A phenylalanine on a helix, beside a short β-strand, marked the site examined on the cell division control protein 45 homolog of Saccharolobus solfataricus. The binder was a nanobody. All structures and changes in binding were computed, and none was measured.

Target sequence: MVKRNSKEIVMEVFLGEPNNQEIREVVRNVYSKDNLCLSAYYSIEPILFSFIISKNTKNSFTLSFIPEECETQIRLDANGKWIIDNKKKYFLGQNSFCSYLPITAEDVLPIVSCIITSTILDRRSLSEWELETIREMEKFDMTIEKNLKIPAYKTLPAFLSLMFSLDPYIPGISGNRENAISLIREVNASEISKLEDLNESQLNTLLFRIISTIVKENPKFTRDDIITDRFFYLDYDILELAFSLIYSFDTIGSNEILQFVLSSSYAEALISRFRQTLSKGFSINSIENKQSYYIVETSNLTSPLLAQIILLQLQKIRRDKMIVIRDNDRLFTSRFFIPSVKKEGLIKIDDRVKNLIGI

Starting nanobody: EVQLVESGGGLVKPGGSLRLSCAASGFTFSSYAMYWFRQAPGKEREFVSAIYSGGSTTYADSVKGRFTISRDNAKNSLYLQMNSLRAEDTAVYYCVTSTREGDKSTSYWGQGTLVTVSS

Residues were numbered sequentially along each chain, without an antibody numbering scheme. The starting design could not be placed reliably on the target.

The binder was changed by threonine in place of Tyr52, isoleucine in place of Ser98 and threonine in place of Lys104, and the predicted result was probable impairment of binding. This variant also lacked a reliable pose, so no contacts explained the result. The starting design was retained.

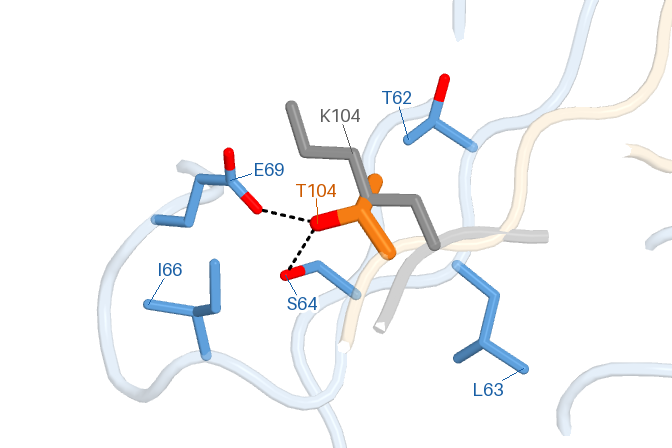
Threonine (orange) in place of binder Lys104 (gray), with target Thr62, Ser64, Ile66 and Glu69 (blue). These views use one predicted model apiece and draw its polar contacts as dashes; the description keeps to bonds found in a majority of the models.

Modelling indicated that tyrosine in place of Ser98 greatly strengthened the interface. The binder now took a defined position, with this CDR3 ring against target Phe51, Ser54, Leu258 and Leu262 and a hydrogen bond to Ser54. A ring with a polar tip plausibly suited this largely nonpolar helical surface. The variant became the best design so far.

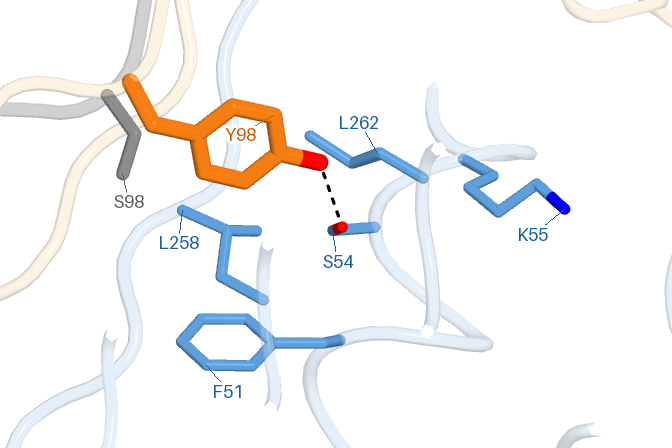
Tyrosine in place of binder Ser98, with target Phe51, Ser54, Leu258 and Leu262.

Introducing tyrosine in place of Glu101 and isoleucines in place of Ser105 and Ser107, all in CDR3, left predicted binding steady. Position 101 made no lasting contact before or after. Binder positions 105 and 107 kept their backbone hydrogen bonds to target Leu63 and Phe61. Ile107 exchanged the serine's side-chain bond to Phe61 for packing against target Phe51, which binder Tyr98 ceased to touch, so gains and losses may have cancelled. The edits were dropped.

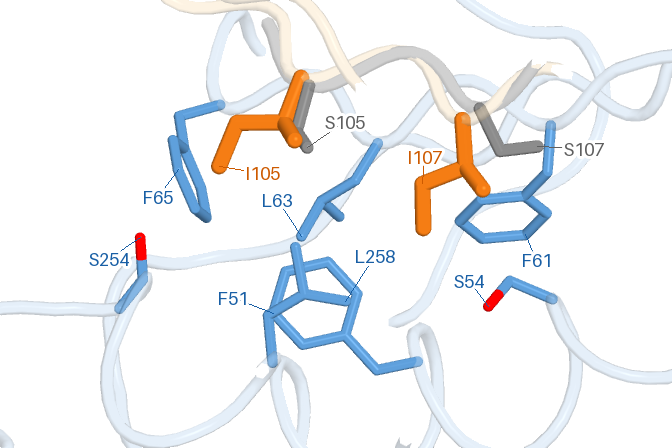
Isoleucines in place of binder Ser105 and Ser107, with target Phe51, Phe61 and Leu63.

Tyrosine in place of Ser56 was evaluated with the same isoleucines at 105 and 107, and the prediction was neutral. Neither residue at CDR2 position 56 engaged the target. Binder Ile107 reached target Leu258 as well as Phe51, but binder Tyr98 again lost Phe51, suggesting that the two competed for that surface. The variant was set aside.

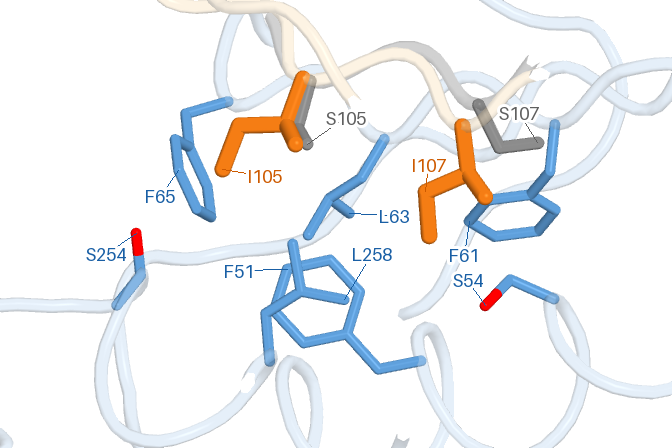
Isoleucines in place of binder Ser105 and Ser107, with target Phe51, Phe61, Leu63 and Leu258.

Relative to the best design so far, glycine in place of Tyr52, proline in place of Tyr98, glutamate in place of Asp103 and tryptophan in place of Ser105 were predicted to disfavor complex formation strongly. No dependable pose remained. Previously, binder Tyr52 had rested on target Gln259, Tyr98 on the helical patch and Ser105 on target Phe51, while binder Asp103 had formed salt bridges with target Arg335 and Lys342. Any of the edits could have been responsible, and none was kept.

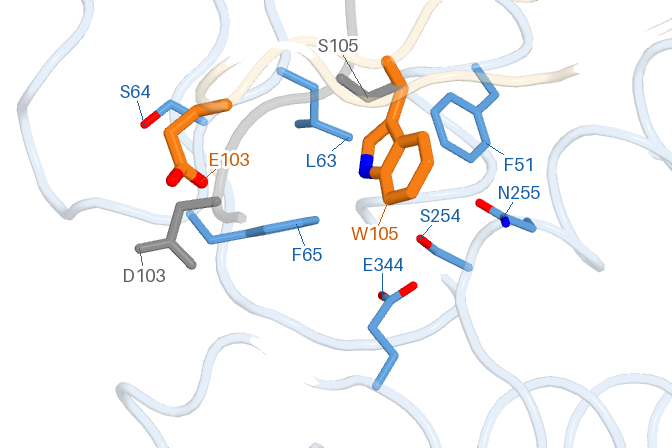
Glutamate in place of binder Asp103 and tryptophan in place of Ser105, with target Phe51, Leu63 and Phe65.

The binder was changed by tyrosine in place of Thr58 and tryptophans in place of Asp103 and Ser107, and severe impairment of predicted binding followed. The complex became undefined. Thr58, in CDR2, had only grazed target Ser263 and Ser265, whereas Asp103 and Ser107 had paired with the backbone of target Phe65 and Phe61. Loss of the aspartate's charge or crowding along this strand was a likely cause, though neither was isolated. The edits were discarded.

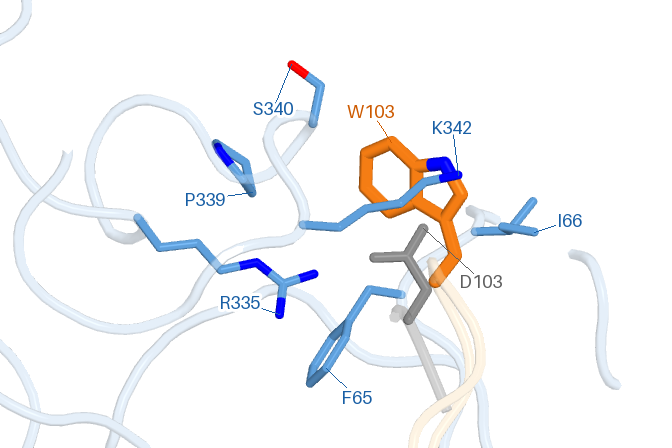
Tryptophan in place of binder Asp103, with target Phe65, Ile66, Arg335 and Lys342.

Modelling indicated that alanine in place of Met34, tyrosine in place of Thr58, tryptophan in place of Tyr98 and isoleucines in place of Ser105 and Ser107 strengthened the interface. Binder Tyr58 lay against target Tyr266. Trp98 contacted target Asn255 and Leu258, giving up Phe51, Ser54 and Leu262, while binder Ile107 covered Phe51, Ser54 and Leu258. Ile105 kept the serine's contacts, and CDR1 position 34 still had none.

The binder framework also gained hydrogen bonds, from Phe47 to target Glu106 and from Trp109 to target Ser54, although binder Asp103 lost its salt bridge to target Lys342. Positions 98 and 107 may have shared the nonpolar patch more effectively, but no single edit could be credited. This became the best design so far.

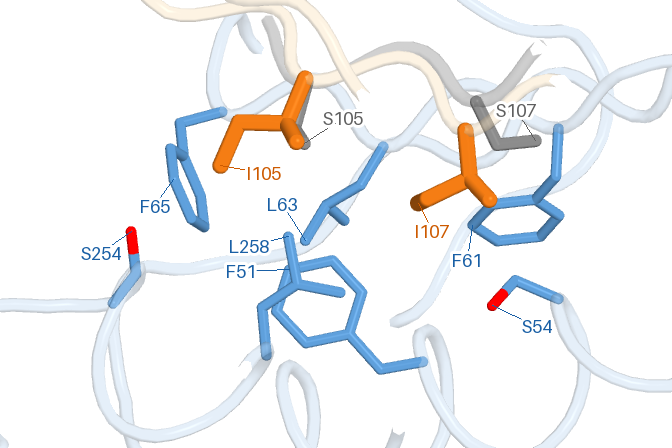
Isoleucines in place of binder Ser105 and Ser107, with target Phe51, Ser54, Leu63 and Leu258.

Tyrosine in place of Trp98 was evaluated with tyrosine in place of Thr106, and the prediction was strongly unfavorable. Tyr98 kept the tryptophan's partners, but Tyr106 merely leaned on target Thr62, to which the threonine had hydrogen-bonded. Binder Ile105 and Ile107 packed more along the target strand, while Ile107 lost target Leu258 and binder Tyr108 lost target Ser60. Threonine favors an extended backbone, and its replacement may have reseated this stretch of CDR3. The pair was not retained.

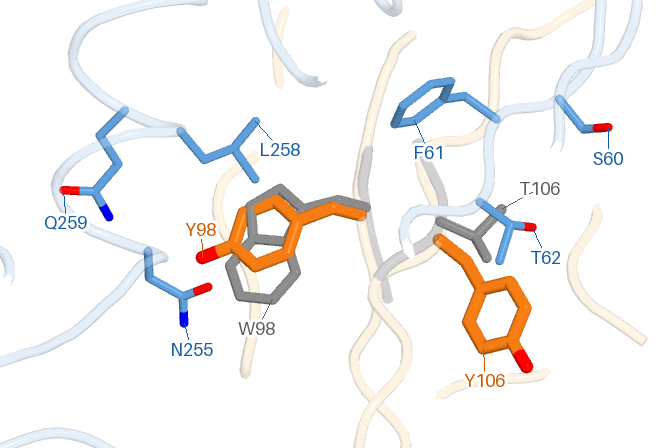
Tyrosines in place of binder Trp98 and Thr106, with target Thr62, Asn255 and Leu258.

Relative to the best design so far, phenylalanine in place of Tyr52, arginine in place of Ser56, tyrosine in place of Trp98 and arginine in place of Lys104 were predicted to favor complex formation. Phe52 kept target Gln259 and added Tyr266, while Arg56 found no stable partner. Tyr98 added a hydrogen bond to target Asn255, as did binder Tyr35 to target Gln259. Arg104 preserved the salt bridge to target Glu69 and shifted its other packing from Thr62 and Ser64 to Ile66.

The added aromatic and polar contacts may have acted together, and all four edits were carried forward. Because tyrosine at 98 was tolerated here, Tyr106 became the likelier cause of the preceding loss.

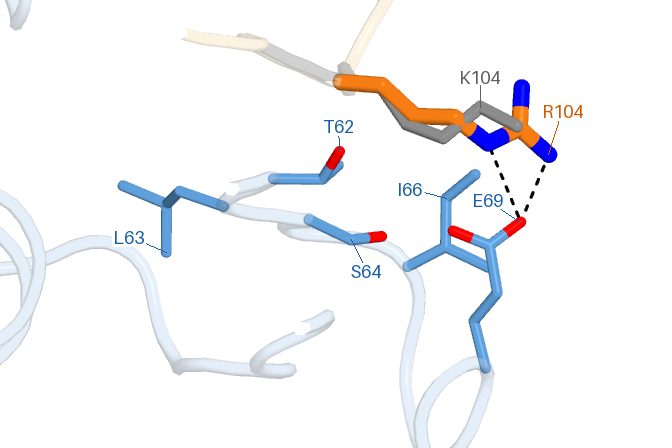
Arginine in place of binder Lys104, with target Thr62, Ser64, Ile66 and Glu69.

The binder was changed by threonine in place of Tyr98, and slight impairment of predicted binding followed. Threonine still touched target Leu258 but was apparently too short to reach Asn255. Binder Tyr35 lost its bond to target Gln259, and binder Phe37 its contact with target Lys55. New packing of binder Ile105 on target Phe65 and binder Trp109 on target Asn59 may have softened the loss. Tyrosine was retained.

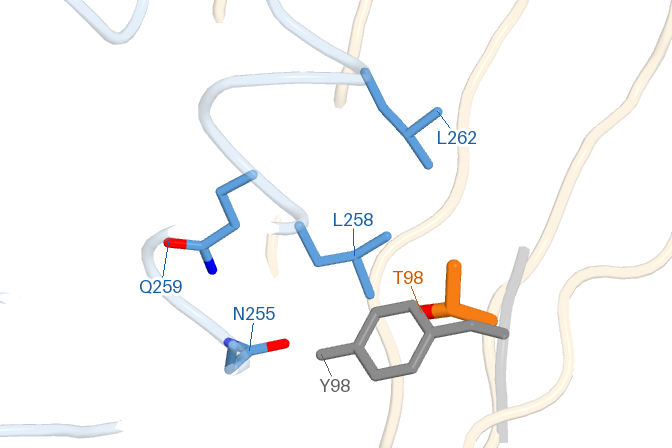
Threonine in place of binder Tyr98, with target Asn255, Leu258, Gln259 and Leu262.

Modelling indicated that serine in place of Arg56 and arginine in place of Tyr58 left the interface about as strong as before. Position 56 remained unengaged, and Arg58 lay on target Tyr266 as the tyrosine had, suggesting that a long side chain with a flat tip could substitute for a ring. Binder Phe52 lost Tyr266 and binder Tyr35 its bond to target Gln259, perhaps offset by relief of a like-charge approach between binder Glu46 and target Glu106. The edits were not adopted.

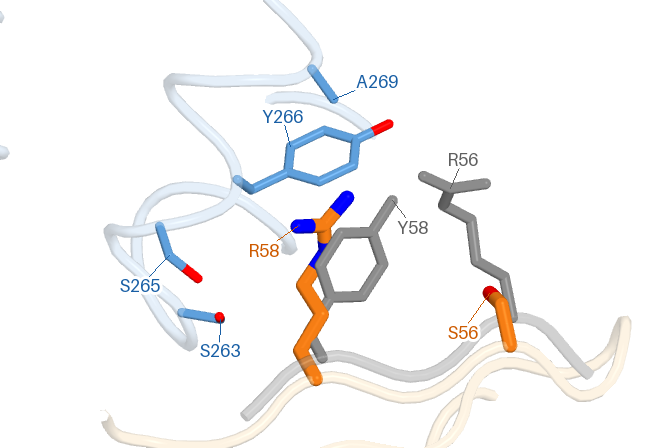
Arginine in place of binder Tyr58 and serine in place of Arg56, with target Ser263, Ser265 and Tyr266.

Introducing arginine in place of Ser53 and serine in place of Arg56 left predicted binding essentially unchanged. Neither CDR2 position held a persistent target contact, before or after. Binder Glu46 again separated from target Glu106, without evident benefit, and the best design so far stood.

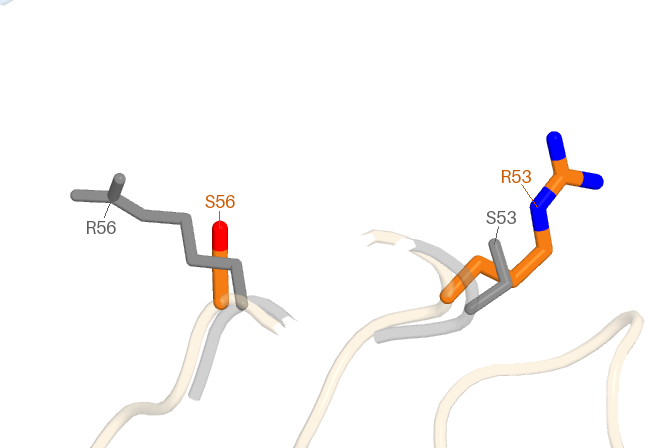
Arginine in place of binder Ser53 and serine in place of Arg56, with no target residue near enough to be drawn.

Arginine in place of Phe27 was evaluated with serine in place of Arg56, and the prediction was slightly unfavorable. Neither position engaged the target, so direct contacts offered no explanation, although binder Ile107 lost target Ser54. This CDR1 phenylalanine often supports a nanobody's own loop structure, making an indirect effect possible. The variant was dropped.

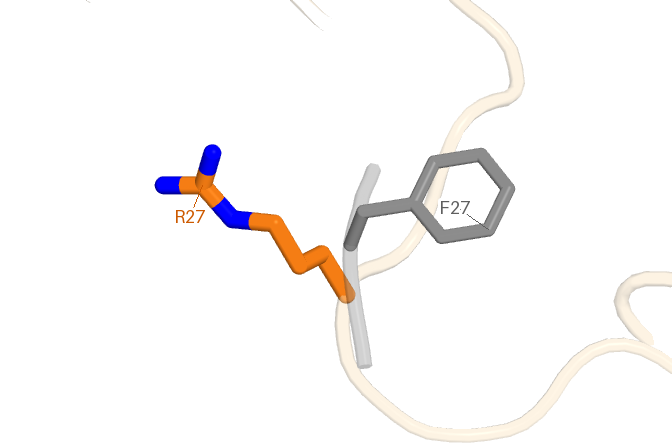
Arginine in place of binder Phe27, with no target residue close enough to be shown.

Relative to the best design so far, serine in place of Arg56 and valine in place of Tyr108 were predicted to disfavor complex formation slightly. Tyr108, in CDR3, had rested against target Ser60, whereas the smaller valine only brushed Asn59 and Ser60. With position 56 still out of contact, reduced packing at 108 seemed the likelier cause. Neither edit was kept.

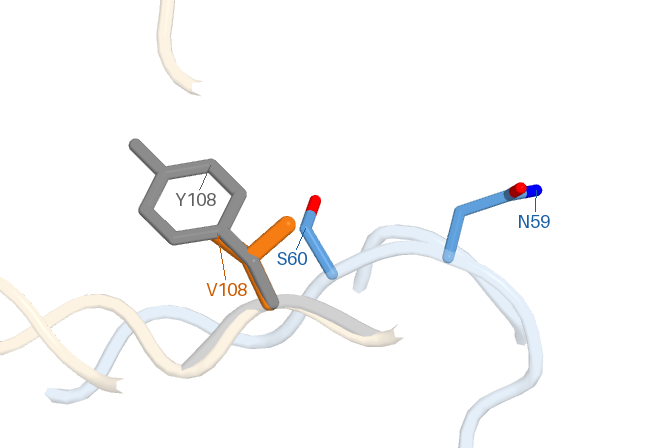
Valine in place of binder Tyr108, with target Asn59 and Ser60.

The best design overall differed from the start by Ala34, Phe52, Arg56, Tyr58, Tyr98, Arg104, Ile105 and Ile107. It was predicted to bind far better, through a confidently modelled interface.

Final nanobody: EVQLVESGGGLVKPGGSLRLSCAASGFTFSSYAAYWFRQAPGKEREFVSAIFSGGRTYYADSVKGRFTISRDNAKNSLYLQMNSLRAEDTAVYYCVTYTREGDRITIYWGQGTLVTVSS

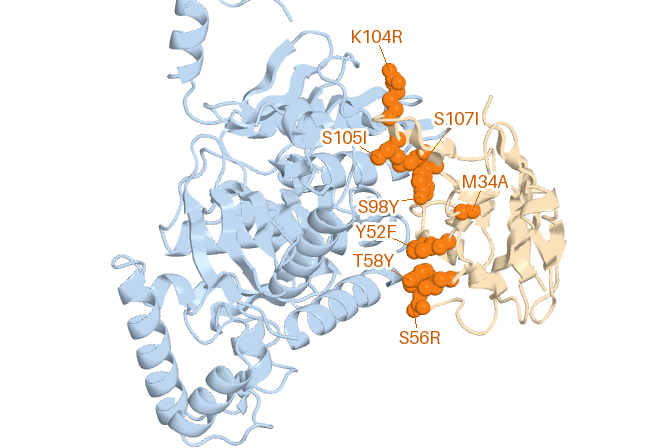
The whole final complex, with the target pale blue, the binder pale orange and side chains that differ from the start as orange spheres.

Overall, the predictions favored a binder whose CDR3 paired with the target strand through the backbone at positions 103, 105 and 107. Along that stretch, the best design offered aspartate at 103 to target Arg335, a basic residue at 104 to target Glu69, threonine at 106 to target Thr62, and a ring at 108 to target Ser60. Isoleucines at 105 and 107 fitted against target Phe51, though they gave no demonstrable gain by themselves.

The clearest preference was for an aromatic residue at binder position 98, beside target Leu258, with tyrosine also able to bond to target Asn255. Large side chains at binder positions 52 and 58 covered target Tyr266, and framework Phe37, Arg45, Phe47 and Trp109 extended the interface. The predictions gave little reason to alter binder positions 53, 56 or 101. They weighed mildly against variants that shortened 98 or 108 or replaced Phe27, and heavily against those that removed Asp103 or put bulky aromatics at 105 to 107, although these last edits were tested only in combination.